# Side-chain substitutions in a minibinder against a RES domain protein

## The starting design

The target is a RES domain-containing protein from Alphaproteobacteria, possibly a single domain of it, and the binder is a helical protein of 63 residues.

Target: MKLNTAAITDVRIAFRPKTYKRIFSSAFSGTPLGTGPGAARFSSIDGNFNTLYAAVSLATAIAETIIRDRFEGGGPRLLFSSELTGRSVAEISATAPLDLIDLRTDGCFKLGVSTDIASAKGWNLSRELAQYIHDHTTVDGFLYRSRLTGFNCVAIFDRAIASKLMGDNVVELTATPDLTVALLELSVDVVIR

Starting design: MRIIEWLFENALKYKKWTRKQIEKLAAAIKKTLSKDERGRIKKRLKKKFKNNKKWKFLLKLLF

In silico complex, binder last:
Amino acid sequence: MKLNTAAITDVRIAFRPKTYKRIFSSAFSGTPLGTGPGAARFSSIDGNFNTLYAAVSLATAIAETIIRDRFEGGGPRLLFSSELTGRSVAEISATAPLDLIDLRTDGCFKLGVSTDIASAKGWNLSRELAQYIHDHTTVDGFLYRSRLTGFNCVAIFDRAIASKLMGDNVVELTATPDLTVALLELSVDVVIR
Amino acid sequence: MRIIEWLFENALKYKKWTRKQIEKLAAAIKKTLSKDERGRIKKRLKKKFKNNKKWKFLLKLLF
């Protein structure tokens, strides 16, 4: 990937997420910080690192993981209850400042990379950026805004998890009234199925 | 079945709510639902859970 490497220092920020929300399979409820191989927005192309994702709010986490683009086109804003079961929510906080590439405003422009990095449905360019940053810097990951809600998300490289993150307050997604709050905020209803 | 009824029924089944969670939910209900919608939902939930003292208390706090 070609980028303006001189700008990397300019777009780094020390950031401490506090009680960010991570949705994950209830099968891993004992390991809320656990990561595995994946192919999401800032995931490794070469398979040499894993990435942990979290959002500033449960509504944004639901938008990013469960809903995504399904309501595009103006159809009914419904989820089946079966899409919510079997999932857990953890609260993710920094125990030390994370060193993140800040893509929330003009970071892509300054780096000379596609402004689609955080906003495209496809992840080819964002994964190329993640692979480059992971391999050529000591950066801990990315701070960006959800293309779906406009609120903060983090993508944290696994090398930073043990020393800089904690996860607690694991709860089944369907067992918390916070789910109702989030779905009301997103204008989403549930069908029992 | 109404979305709010399902979420309340499911949440009460599995976990005790904190005061902070109740306050957030009450605010979200007021922000997103009209007075008429809140009244109708409260009435249906009150009828459905009429023999549950905990639920009666929660309905008063939420609506």

The binder's Ile3 rests on target strand residues Asp189 and Val190. From its first helix, Trp6 meets Ser81, Leu84, Val190 and Ile192, Leu7 meets Leu179 and Thr180, and Asn10 meets Thr174. Loop residues Tyr14, Lys15 and Trp17 lie against the target's Ala175, Val171 and Pro177, respectively. From the second helix, Gln21 hydrogen-bonds to Thr176, while Leu25, Ala28 and Thr32 follow a target helix bearing Thr180, Val181 and Leu184.

All structures and outcomes here are computed, not measured in a laboratory. Each candidate is compared with the working design, the best so far. Substitutions are always in the binder.

## Ala11→Leu/Lys15→Val

Computed binding goes down with this pair. Ala11, in the first helix, grazes the target from Thr174 to Pro177, and Lys15 touches Val171. The candidate has no reliable pose. Leucine may crowd the target, but the two effects cannot be separated.

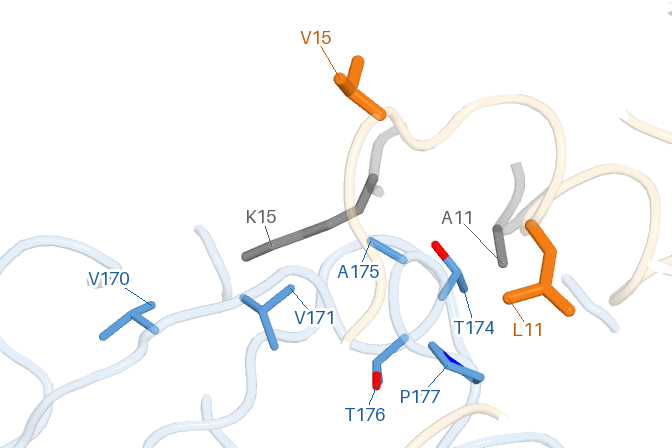
Ala11→Leu/Lys15→Val near Val171 and Thr174 to Pro177, with old side chains gray, new ones orange and target residues blue. Each close-up shows one of several predicted models, with close polar atoms joined by dashes; some don't hold up in repeat predictions, and the text doesn't count them.

## Ile4→Asn/Asn10→Gly

Computed binding holds steady. Ile4 only brushes the target's Leu184, whereas Asn4 hydrogen-bonds to the Val190 backbone. Gly10 gives up most of the contact with Thr174. A gain and a loss may cancel, and neither substitution is kept.

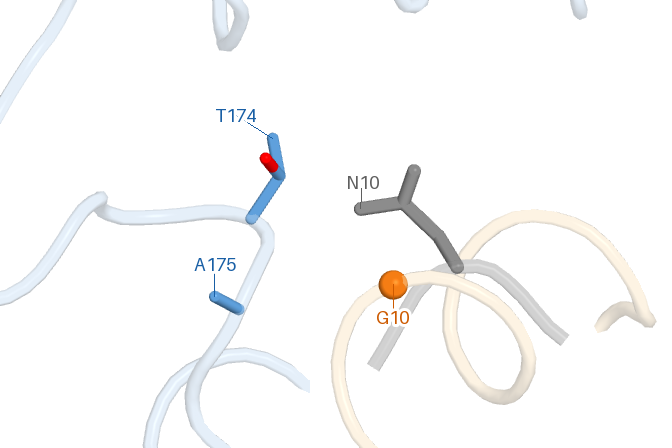
Asn10→Gly beside target Thr174 and Ala175.

## Tyr14→Asn

This loop substitution is predicted to weaken binding. Tyrosine lies against the target's Ala175, while the asparagine candidate cannot be placed with confidence. The broad ring probably provides cover that a short amide cannot.

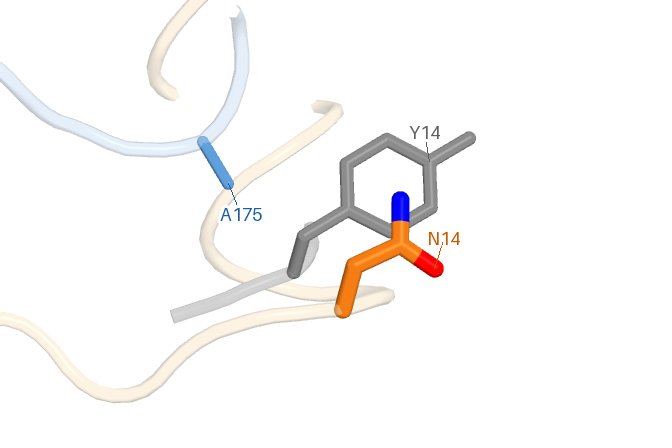
Tyr14→Asn beside target Ala175.

## Ala28→Leu

Computed binding goes down sharply. Alanine's methyl group sits against the target's Val181, and with leucine no dependable pose emerges. The helices likely approach too closely here for three more carbons.

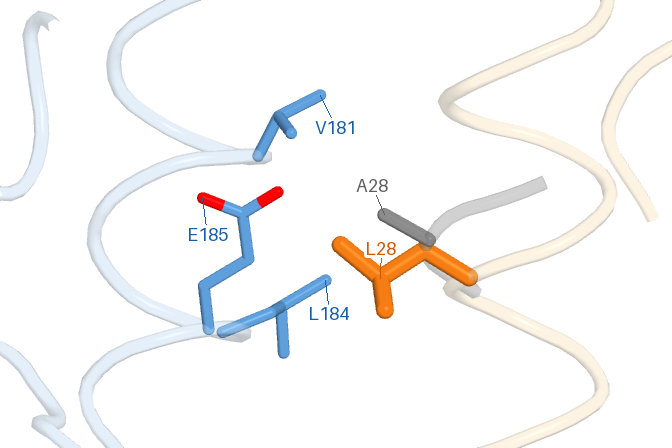
Ala28→Leu facing target Val181, Leu184 and Glu185.

## Phe57→Arg

Predicted binding is essentially unchanged. Neither side chain at this position in the fourth helix contacts the target consistently, which may explain why so different a chemistry is tolerated. Phe57 stays.

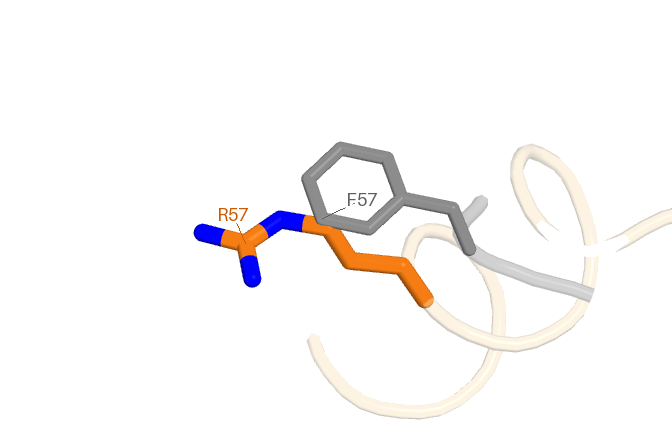
Phe57→Arg, with no target residue near enough to draw.

## Lys15→Asn

Computed binding stays level. Asparagine loses the lysine's contact with target Val171, suggesting that this contact contributes little. The working design retains lysine.

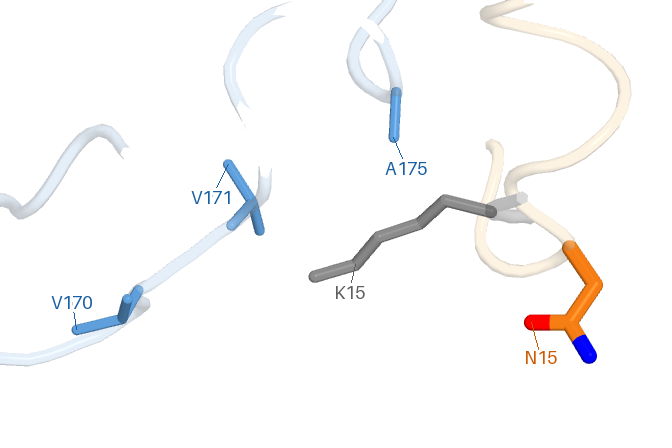
Lys15→Asn near target Val170, Val171 and Ala175.

## Leu25→Ile

The isomer is predicted to weaken binding greatly. Leu25 fits against the target's Thr180 and Val181, but Ile25 yields no trustworthy pose. Isoleucine branches nearer the backbone and suits helices less well, so shape probably matters here beyond hydrophobicity.

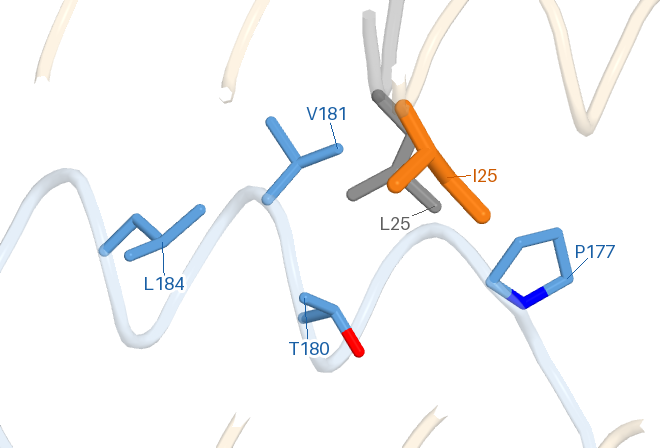
Leu25→Ile among target Pro177, Thr180, Val181 and Leu184.

## Lys24→Thr

Computed binding goes up, and this candidate becomes the working design. In the second helix, lysine only skims the target's Asp178 and Val181, whereas threonine settles against Val181. A compact, methyl-bearing side chain plausibly suits that nonpolar surface. The binder's Ile3, Leu7 and Tyr14 also gain contacts, although Gln21 loses its hydrogen bond to Thr176.

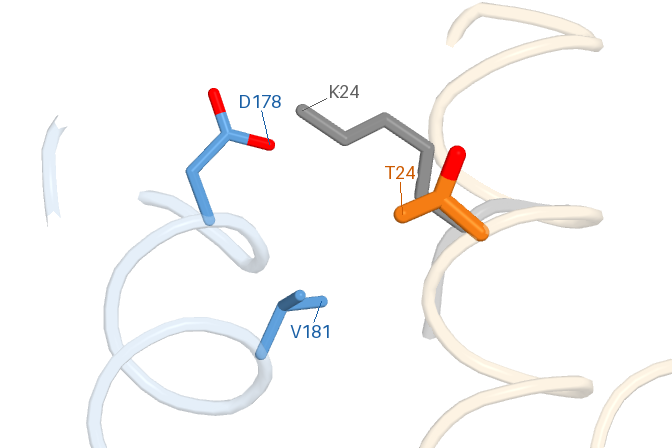
Lys24→Thr beside target Asp178 and Val181.

## Ala11→Ile/Tyr14→Val

Together these are predicted to weaken binding. Ile11 meets the target's Pro177 just as alanine does. Tyr14 now spans Val171, Ala175, Thr176 and Pro177, but valine reaches only the last two, and the binder's Leu7 leaves Val190. Losing the ring is a plausible cause, though Ile11 may share responsibility.

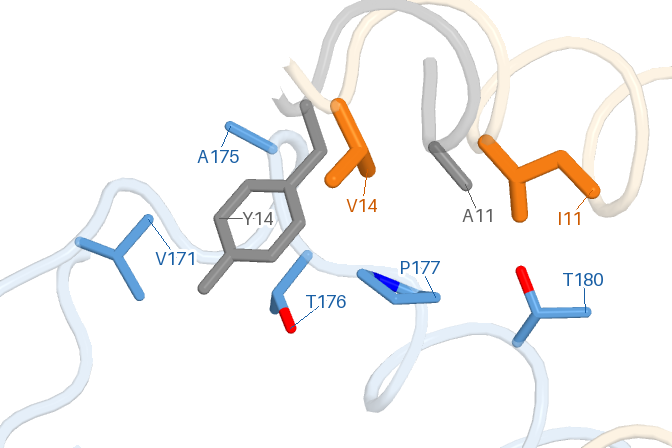
Ala11→Ile/Tyr14→Val near target Val171, Ala175, Thr176, Pro177 and Thr180.

## Ile3→Arg

Arginine is predicted to strengthen binding and is carried forward. In the N-terminal loop, Ile3 lies along the target strand from Asp189 to Val191. Arg3 keeps the Val191 contact and hydrogen-bonds through its backbone to Asp189. The new salt bridge to Asp189 comes from its neighbor, Arg2, so the benefit seems to lie in reseating the whole loop.

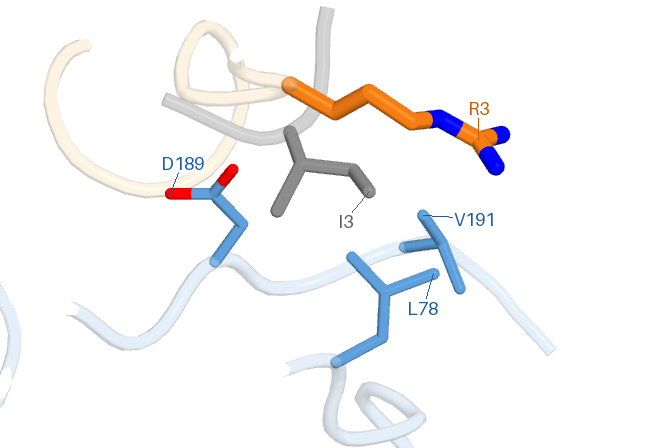
Ile3→Arg near target Leu78, Asp189 and Val191, with the old binder laid onto the new pose.

## Arg3→Met

With methionine, computed binding goes down. Met3 turns to the target's Leu183, Leu184 and Val190, abandoning the hydrogen bond to Asp189, and Arg2 loses its salt bridge. Both nonpolar residues tried here lack the polar attachment seen with arginine, which may be why they trail it.

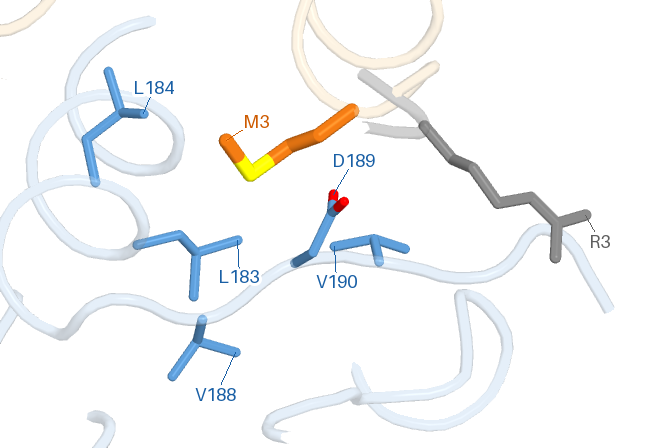
Arg3→Met near target Leu183, Leu184 and Val188 to Val190, with the old binder laid onto the new pose.

## Ile4→Val/Asn10→Gln

Computed binding goes up substantially, and both substitutions enter the working design. Ile4 by now just grazes the target's Asp189, whereas Val4 nestles against both Asp189 and Leu184. Gln10 loses the hydrogen bond that Asn10 now makes to the Thr174 backbone.

Nearby, the binder's Arg2 gains contact with Ser187 and a hydrogen bond to the Val188 backbone, while Arg3 pairs backbone to backbone with Val190. The smaller valine may let the loop lie closer to the strand, but neither substitution is tested alone.

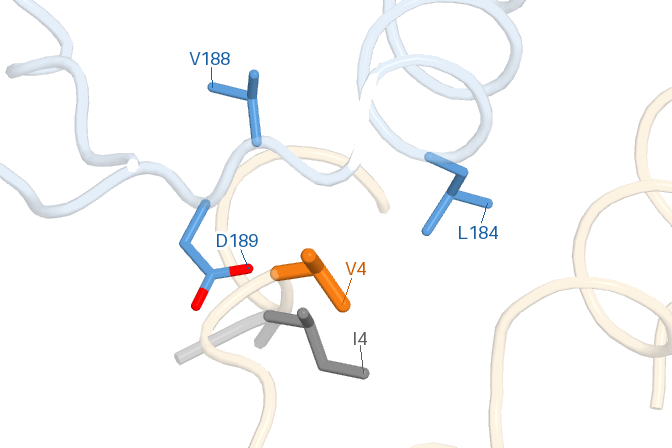
Ile4→Val beside target Leu184, Val188 and Asp189.

## Thr32→Leu

A large drop in computed binding follows. Threonine, in the second helix, touches the target's Leu184, and leucine reaches Glu185 as well. Yet the binder's Arg2 loses its hold on Ser187, Val188 and Asp189. The added bulk may shift the binder, trading a local contact for a more valuable distant network.

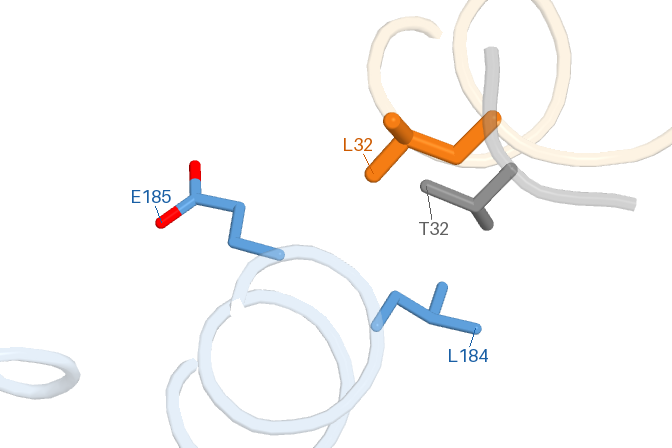
Thr32→Leu beside target Leu184 and Glu185.

## Tyr14→Asn/Lys15→Ala

This pair is predicted to weaken binding markedly. Asn14 touches the target's Ala175 instead of Pro177, and position 15 has no lasting contact before or after. The hydrogen bonds from Arg2 to Val188 and Arg3 to Val190 disappear. Since Tyr14→Asn alone also lowers computed binding, it is the likelier cause.

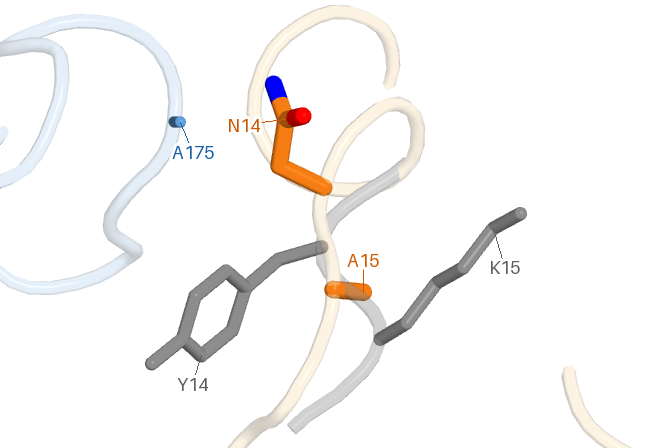
Tyr14→Asn/Lys15→Ala near target Ala175, with the old binder laid onto the new pose.

## Ile29→Val

Computed binding barely moves. Both side chains in this second-helix position only brush the target's Leu184, so one carbon fewer apparently matters little. Ile29 is retained.

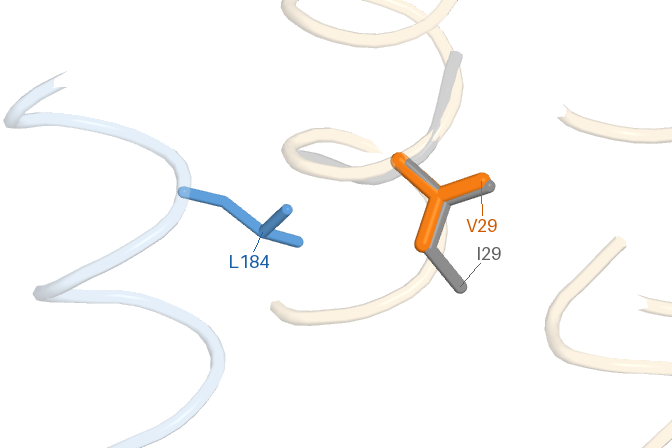
Ile29→Val near target Leu184.

## Arg2→Phe

Phenylalanine sends computed binding down steeply. Arg2 touches the target's Ser187, hydrogen-bonds to the Val188 backbone and forms a salt bridge with Asp189. Phe2 makes no persistent contact, and the binder's Arg3 and Val4 lose strand contacts too. An uncharged ring cannot supply arginine's polar bonds, which likely secure the whole loop.

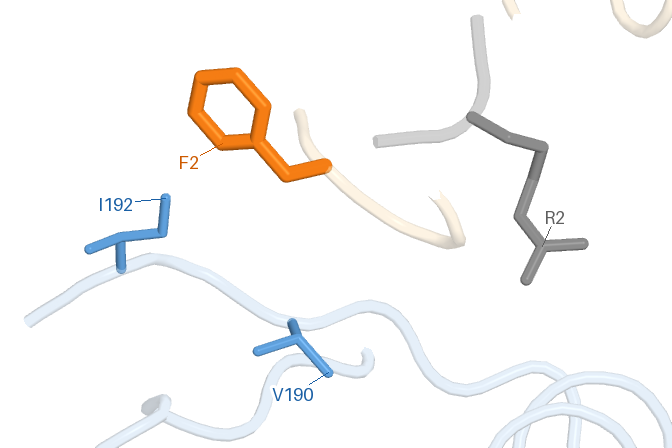
Arg2→Phe with target Val190 and Ile192, the old binder laid onto the new pose.

## Trp6→Arg

This substitution is predicted to weaken binding severely. Tryptophan covers the target's Ser81, Leu84, Thr174, Val190 and Ile192. Arginine leaves that patch for a salt bridge with Asp189, the pose shifts, and Arg2 loses its own bridge. The new ion pair apparently cannot repay the lost nonpolar burial.

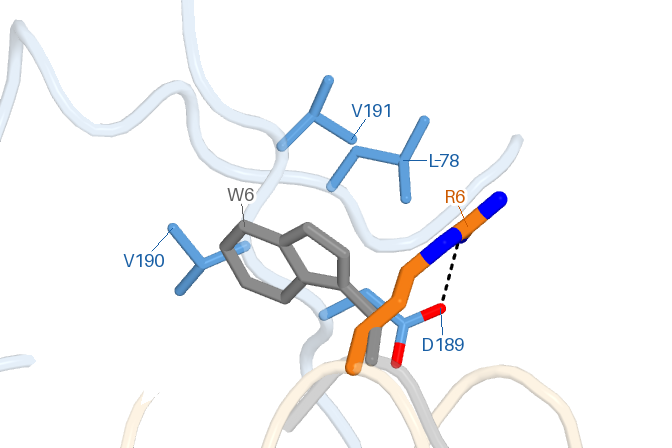
Trp6→Arg near target Leu78 and Asp189 to Val191, with the old binder laid onto the new pose.

## The resulting design

The best design carries Ile3→Arg/Ile4→Val/Asn10→Gln/Lys24→Thr. Its interface is modelled with confidence, and its predicted binding is far stronger than that of the starting design.

Final sequence: MRRVEWLFEQALKYKKWTRKQIETLAAAIKKTLSKDERGRIKKRLKKKFKNNKKWKFLLKLLF

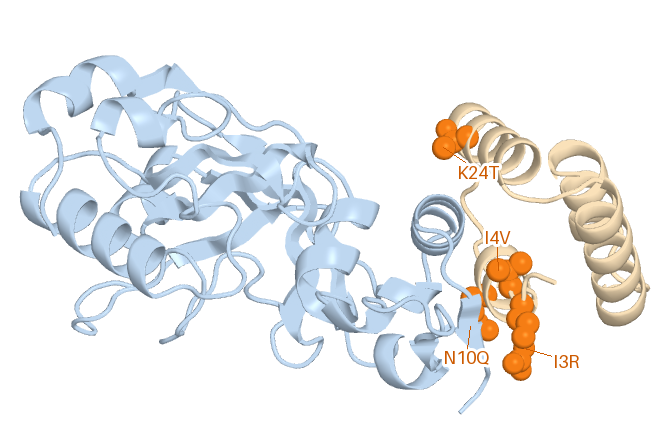
The final complex, with the target pale blue, the binder pale orange and substituted side chains as orange spheres.

## What the target asks of a binder

The predictions favor a polar anchor beside a closely fitted nonpolar surface. The anchor is the binder's N-terminal loop: Arg2 bonds to the target's Val188 and Asp189, Arg3 pairs its backbone with Val190, and a compact Val4, tested only alongside Gln10, sits by Leu184. Replacing either arginine with a nonpolar residue is disfavored.

The nonpolar surface is best served by a large aromatic, Trp6, over the target's Leu84, Val190 and Ile192, and by Tyr14 near Pro177. Leu7 and Trp17 also line the interface, but their alternatives are untested. Along the target helix bearing Thr180, Val181 and Leu184, the models prefer threonine at binder position 24, leucine at 25 and small side chains at 28 and 32.

The changes to avoid are added bulk at 28 or 32, isoleucine at 25, arginine at 6 and small residues at 14, with weaker evidence against enlarging Ala11. Positions 15, 29 and 57 tolerate the single substitutions tried. An extra contact or salt bridge is no predicted gain when it costs the anchor on the target's strand.